The target is the guanine nucleotide-binding protein beta subunit from Encephalitozoon.

Target sequence: MSPTIKIPDAHLESMSICNECGIVSLSGKRTSVIVKYNGDLRIVQRILDEHPEESFECSEILKMEDDVFLVLGGRLGVIKILNLSKGMFTGYIRAHGGSISAIKGYKDRYVLSCSEDTTVKMWDISEMKCVCVFGGYMGHRDHVLSIDISGDLRYLASGGTDCSIMVWRIPSFPNKLECVTPVYSSTRNHRFPVQCVRFYGELLVSYSGEGRICAILPKYGEARPSLEETIAGEIKLQNKLLRKFDVCGDMLVALLESQDIVTFNLSNIESPSQSTILKSIRGKRVQDFCVAEDKILVLLENSCLMVMAISW

Starting minibinder sequence: GIRLQFRIDAKGLDTDPIFAQVLRFVRRLEREHPDIDVMILMRLKENMEVIIVIRIRPKPRKHR

Predicted starting complex, target first:
Amino acid sequence: MSPTIKIPDAHLESMSICNECGIVSLSGKRTSVIVKYNGDLRIVQRILDEHPEESFECSEILKMEDDVFLVLGGRLGVIKILNLSKGMFTGYIRAHGGSISAIKGYKDRYVLSCSEDTTVKMWDISEMKCVCVFGGYMGHRDHVLSIDISGDLRYLASGGTDCSIMVWRIPSFPNKLECVTPVYSSTRNHRFPVQCVRFYGELLVSYSGEGRICAILPKYGEARPSLEETIAGEIKLQNKLLRKFDVCGDMLVALLESQDIVTFNLSNIESPSQSTILKSIRGKRVQDFCVAEDKILVLLENSCLMVMAISW
Amino acid sequence: GIRLQFRIDAKGLDTDPIFAQVLRFVRRLEREHPDIDVMILMRLKENMEVIIVIRIRPKPRKHR
Repeated sequence: MSPTIKIPDAHLESMSICNECGIVSLSGKRTSVIVKYNGDLRIVQRILDEHPEESFECSEILKMEDDVFLVLGGRLGVIKILNLSKGMFTGYIRAHGGSISAIKGYKDRYVLSCSEDTTVKMWDISEMKCVCVFGGYMGHRDHVLSIDISGDLRYLASGGTDCSIMVWRIPSFPNKLECVTPVYSSTRNHRFPVQCVRFYGELLVSYSGEGRICAILPKYGEARPSLEETIAGEIKLQNKLLRKFDVCGDMLVALLESQDIVTFNLSNIESPSQSTILKSIRGKRVQDFCVAEDKILVLLENSCLMVMAISW
Repeated sequence: GIRLQFRIDAKGLDTDPIFAQVLRFVRRLEREHPDIDVMILMRLKENMEVIIVIRIRPKPRKHR
């Protein structure tokens, strides 16, 4: 039986992992809970936010120098920053004019956040200031739901309810606020909101419609965004709906609306082999998942965390 | 603002009731003083010491 822990007095909906630290952040209504999962599962920190109406939609764990930081993004458009190593609140940023949909760490000093205010912004966590805005006239026109950073750290991908995927070049050394325009914009490949986007090498893997996950190789422009891509492949879900996916190595891990967790091997993108990691548990909704090297962490309804060993 | 800090030796204890009690205290405080914001940070160290920080600040004034 897979190890589990029940987290009382919490309504948790999302998770973020730091496998190097052996901890996971579980976040939700007014709260975040830090669980150590190497060895026995145990709660090591609990945070109650000062604003009862806050709901943390996303989080990221950063190592800066010798300390571990938690960065929380919430419904109120605020980024909250805590030093987990010292057990202290560091500060907050009034970051967006709408709910924060996702946060990703960048180069151990920055985070990128995307929001219902139609923008993606880059923040220097050490100086607590915005150093880049990915938006404006050529940017997203509606909620940004998902972001990812390329493995070479040069590009940001974003997707949202305007049914667009965009790619942006991330500035190498931002020292003043910079407004960035996209180098790629998808205007014809998606007829539904783009719910999830991830890099796989140079490919963009995305879900924006019922029944399939799409892989493309975008072309990048200079002065204006390119509108061109090569379609590299797709994964047909046979009328099943996707909740979210992530890419770890050559494996795409997908949470379906059925609450099944399935994998696809992307090493042969034209014909990915498929496996089922977890069949749905009747009466239990999966709220979120994270993948580590040899395990998957699953957040179930009623604030229950399960850790499963996996073999690729 | 006010910062309260408590250190508890929780060796041999279940820490779930400790958080529940702190949460009840904070909820009572919020009801009795609607003009404050309260944050909790609770940390369980490896030596089984529990550190609880409660930060209490006045709400920003809203007017006009």

All structures and shifts in binding described here are computed predictions, and none has been checked by measurement.

What is the likely effect of Val26Lys in the binder? Likely a large loss of binding, so the starting design remains the parent. Val26, on the first helix, only grazes target Leu48, and the lysine mutant cannot be placed reliably on the target. A long, charged side chain probably sits poorly beside that leucine.

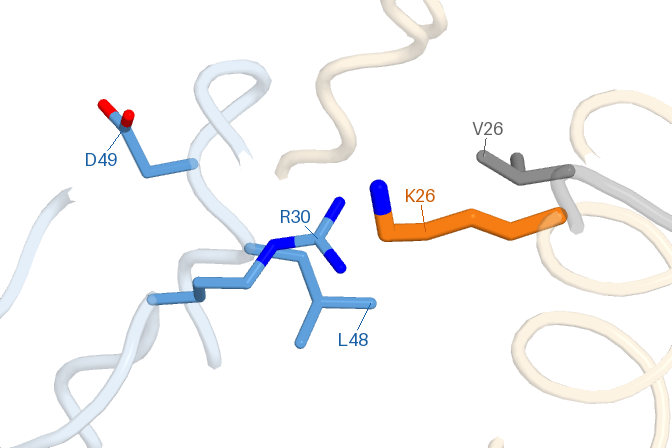
Val26Lys near target Arg30, Leu48 and Asp49, with the old side chain gray, the new one orange and target residues blue. Only one of the repeated predictions is pictured each time, with dashes for its possible hydrogen bonds; the description keeps to bonds found in a majority of the models.

Does Arg43Val cost any binding? Yes, predicted binding falls sharply, and the change is dropped. Arg43, on the binder's second strand, rests against target Gln45 and hydrogen-bonds to the backbone of target Ser85. Valine touches target Gln45 and Gly87 without making that bond. The missing bond need not be the cause: a short, branched, nonpolar residue may simply suit these polar surroundings badly.

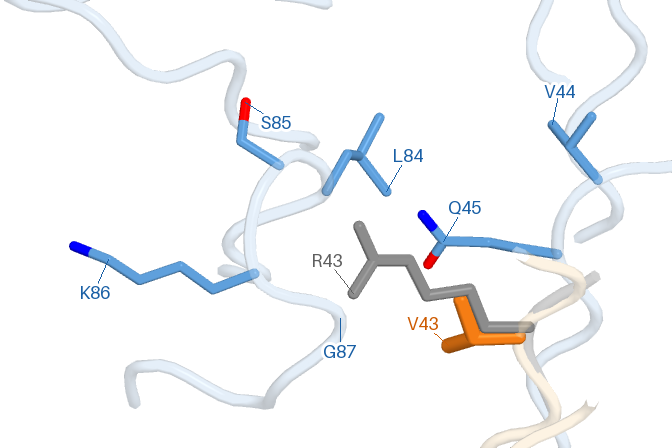
Arg43Val near target Gln45, Ser85 and Gly87.

Is binding enhanced by Met42Tyr? Yes, it is predicted to improve, and this mutant becomes the parent. Met42, on the second strand, pairs backbone to backbone with target Arg46. Tyrosine keeps that hydrogen bond and also lies against the arginine, plausibly offering it a broad aromatic face. Elsewhere, binder Leu44 gains contact with target Arg42, and binder Asp37 no longer sits near the like charge of target Glu50.

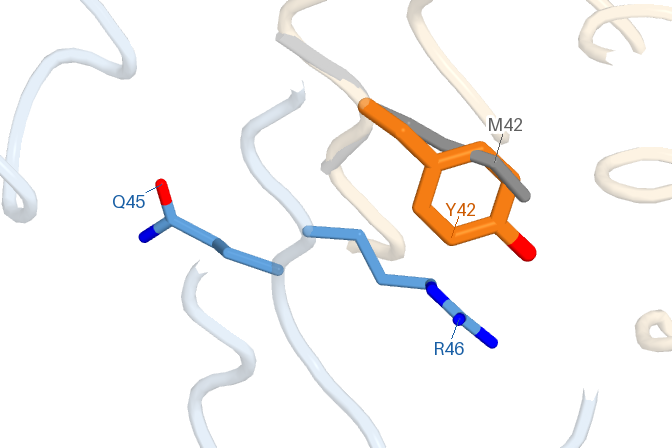
Met42Tyr beside target Gln45 and Arg46.

After Leu41Phe and Glu46Val together, does binding go down? Yes, it is expected to drop steeply, and neither change is kept. In the parent, Leu41 on the second strand nestles against target Ile47, Met88 and Phe89, while loop residue Glu46 forms a salt bridge with target Lys36. The mutant has no dependable bound model. The ring may crowd the hydrophobic patch, and valine cannot form the salt bridge, but these effects cannot be separated.

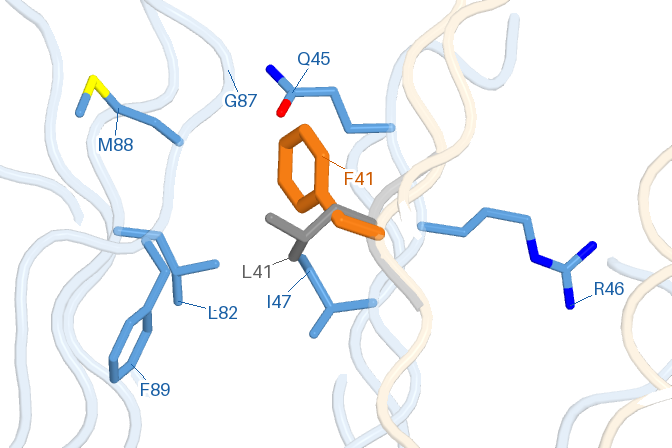
Leu41Phe among target Ile47, Leu82, Met88 and Phe89.

What happens when the binder carries Ile40Val? Binding probably improves, and the change joins the parent. Both residues, on the second strand, touch target Leu48 and hydrogen-bond to its backbone. Binder Val26 now settles against that leucine too, although binder Asp37 is again close to target Glu50. Trimming the side chain may let helix and strand close more snugly around the leucine.

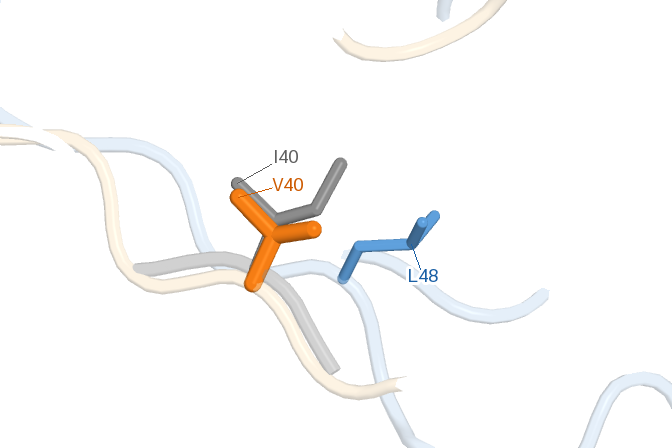
Ile40Val beside target Leu48.

What effect is Arg43Gln likely to have? Likely no real difference, so the parent keeps arginine. Here Arg43 touches target Gln45, Lys86 and Gly87 and hydrogen-bonds to the target backbone at Ser85 and Lys86. Glutamine retains only the Gln45 contact. Those bonds therefore look dispensable, and the contrast with valine suggests that a longer, polar side chain is what matters.

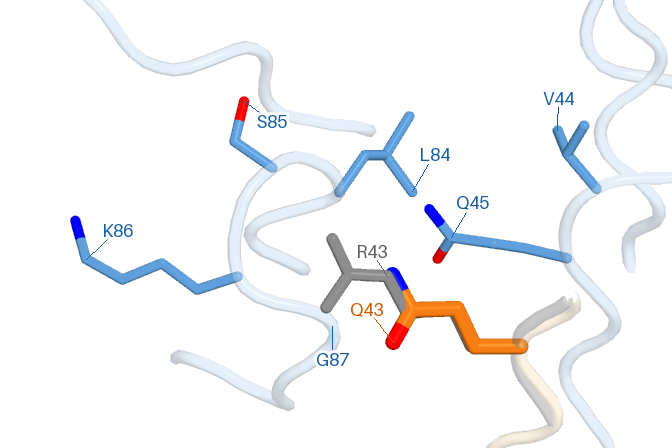
Arg43Gln near target Gln45, Ser85, Lys86 and Gly87.

Does Tyr42Phe cost anything? No, predicted binding holds, and with no clear gain the parent stays. Phenylalanine preserves both the backbone bond and the packing with target Arg46, while binder Phe19 picks up contact with target Asp9. The tyrosine hydroxyl appears to contribute little.

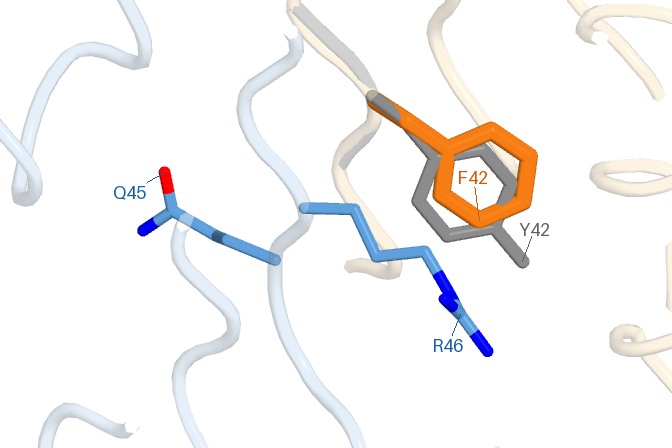
Tyr42Phe beside target Gln45 and Arg46.

Does Met39Arg enhance binding? No, computed binding is greatly diminished, and methionine stays. Met39, on the second strand, lies against target Glu50 and Phe89, whereas the mutant finds no convincing placement. Arginine might seem a natural partner for the glutamate, but a flexible, nonpolar side chain against the phenylalanine is probably worth more.

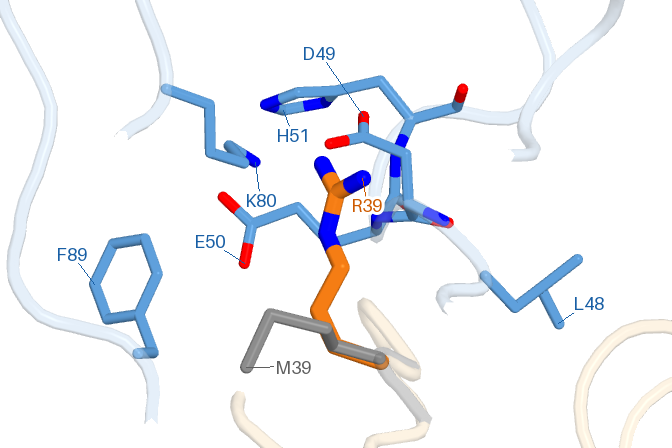
Met39Arg, overlaid on the parent's pose, near target Leu48, Glu50 and Phe89.

With Phe19Tyr and Leu44Ile together, does binding fall? No, it is predicted to rise, and both changes pass into the parent. On the first helix, Phe19 touches target Arg46, and tyrosine reaches target Asp9 as well. On the second strand, isoleucine keeps Leu44's backbone bond to target Val44 but gives up its packing against target Arg42 and Val44. A hydroxyl may suit the charged neighbors, and isoleucine generally favors strands, but neither change can be credited alone.

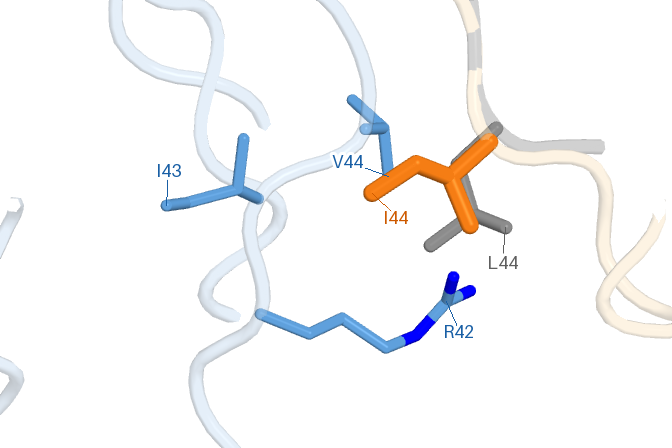
Leu44Ile beside target Arg42, Ile43 and Val44.

What happens to binding with the reversal Tyr42Met? It probably stays level, and the parent retains tyrosine. Methionine keeps the backbone bond to target Arg46 but loses the ring's packing. Meanwhile, binder Asp16 forms a salt bridge with that arginine, and binder Ile44 leans on target Val44. These contacts may compensate, so tyrosine's earlier advantage seems to depend on the surrounding sequence.

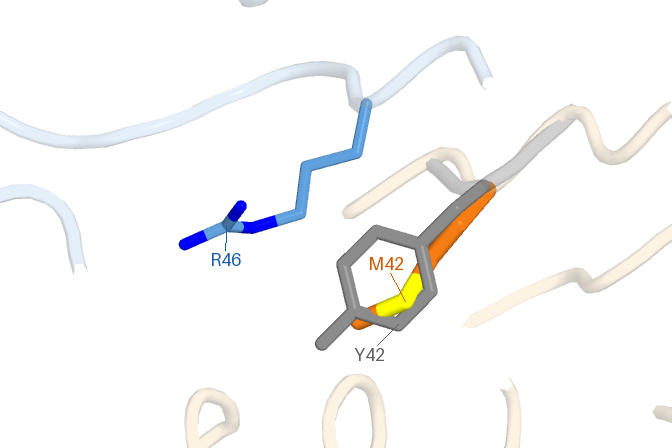
Tyr42Met beside target Arg46.

What is the likely effect of combining Val26Leu and Glu30Asp? Likely a severe loss of binding, so both are discarded. On the parent's first helix, Val26 contacts target Leu48 and Glu30 forms a salt bridge with target Arg30. How the mutant would sit is uncertain. Leucine may be too bulky, or aspartate too short to reach its partner, and either or both could be responsible.

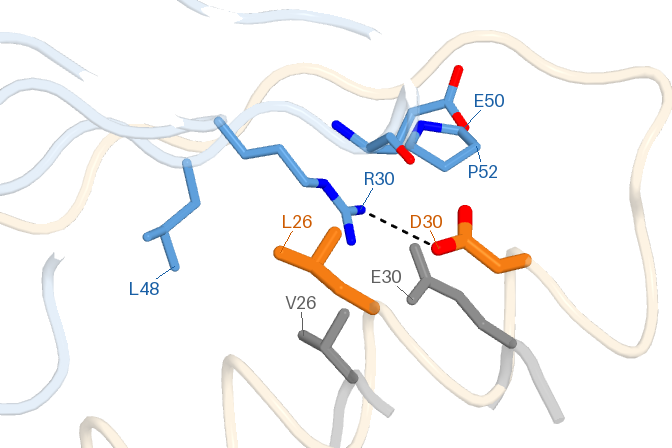
Val26Leu and Glu30Asp near target Arg30, Leu48, Glu50 and Pro52.

Is there a cost to pairing Asp16Asn with Tyr42Met? No, modelled binding holds, and the parent is unchanged. Asparagine keeps Asp16's contact with target Pro8 and adds a hydrogen bond to target Arg46, with which Met42 again retains only the backbone bond. Binder Leu41 and Ile44 gain packing against target Leu82 and Val44, respectively, while binder Glu46 loses its salt bridge to target Lys36. Since Tyr42Met alone is also neutral, the charge at binder position 16 appears unnecessary.

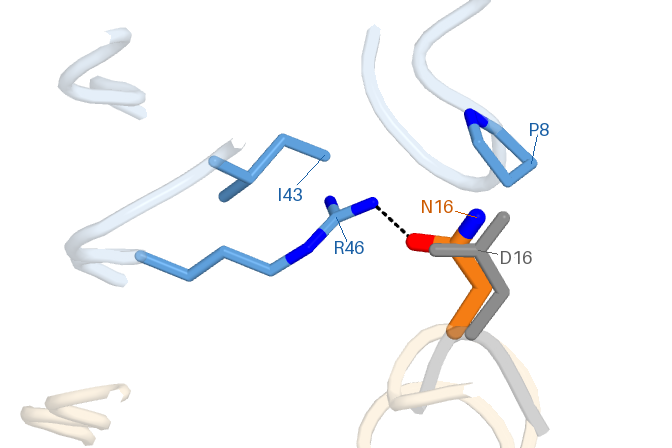
Asp16Asn near target Pro8, Ile43 and Arg46.

Is binding enhanced by Asp16Val together with Arg55Asn? No, it is predicted to be much weaker, and neither is carried forward. In the parent, Asp16 on the first helix touches target Pro8, while Arg55 on the third strand forms a salt bridge with target Glu50 and lies against target Phe89. The mutant docks differently, with Val16 just brushing target Met88 and Asn55 making no lasting contact. Losing arginine's reach and charge is a plausible cause, though valine could also unsettle the helix.

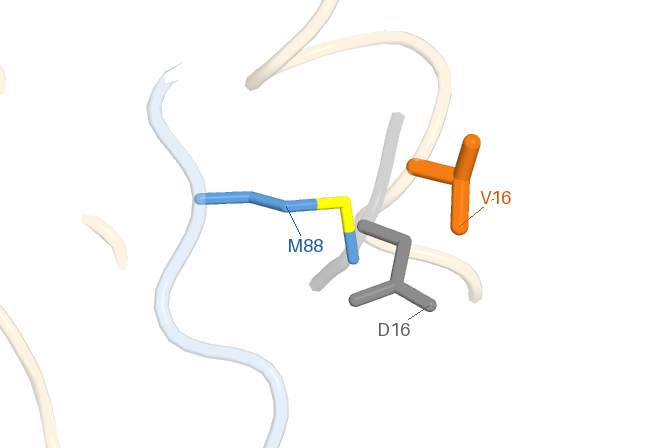
Asp16Val near target Met88, with the parent overlaid on the mutant's pose.

Does binding go down after Ile44Lys? Yes, the computed loss is large, and isoleucine stays. Ile44 pairs with the backbone of target Val44, but no trustworthy arrangement emerges for the mutant. Lysine could in principle make the same backbone bond, so the trouble may be its positive charge near target Arg42 or its weaker preference for strands.

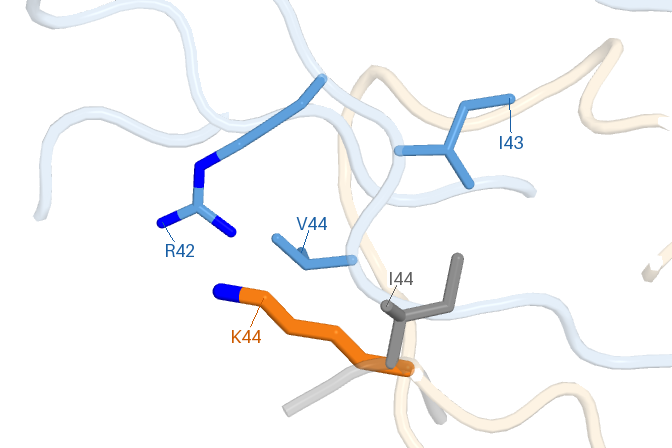
Ile44Lys, overlaid on the parent's pose, beside target Arg42, Ile43 and Val44.

What happens when Arg43Gln is made in the present parent? Binding probably stays level, and the change is not adopted. Glutamine keeps arginine's contact with target Gln45 and loses the hydrogen bond to the backbone of target Ser85, again suggesting that this bond matters little.

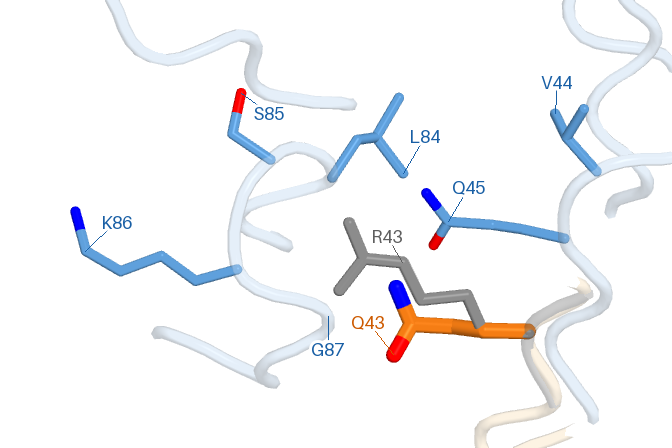
Arg43Gln near target Gln45, Leu84 and Ser85.

The best design overall carries Phe19Tyr, Ile40Val, Met42Tyr and Leu44Ile. Its interface is modelled with confidence, and it is predicted to bind far better than the starting design.

Final sequence: GIRLQFRIDAKGLDTDPIYAQVLRFVRRLEREHPDIDVMVLYRIKENMEVIIVIRIRPKPRKHR

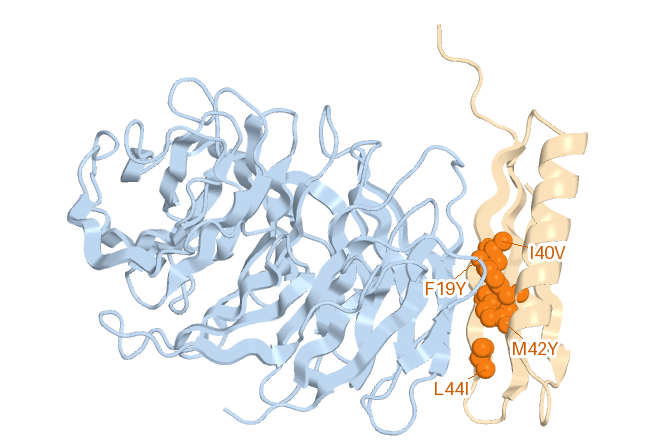
The whole final complex, with the target pale blue, the binder pale orange and side chains that differ from the start as orange spheres.

The predictions favor a binder whose second strand pairs with a target strand, through backbone bonds from binder positions 40, 42 and 44 to target Leu48, Arg46 and Val44. Along that binder strand, they favor methionine at 39 and leucine at 41 against the patch around target Phe89, a compact valine at 40, a long polar residue at 43, and isoleucine or leucine at 44. Tyrosine and phenylalanine serve equally at 42, as does methionine in the final background.

On the binder's helix, the favored arrangement places Leu23 and Val26 against target Leu48, and Tyr19, whose predicted gain comes only in company with Ile44, against target Asp9 and Arg46. Salt bridges flank the interface: binder Glu30 with target Arg30, binder Glu46 with target Lys36 and Arg42, and binder Arg55 with target Glu50. None of these three binder residues is changed in isolation.

The predictions argue against lysine at binder positions 26 or 44, arginine at 39 and valine at 43. They also disfavor Leu41Phe with Glu46Val, Val26Leu with Glu30Asp, and Asp16Val with Arg55Asn, each a pair that alters one of those salt-bridging residues.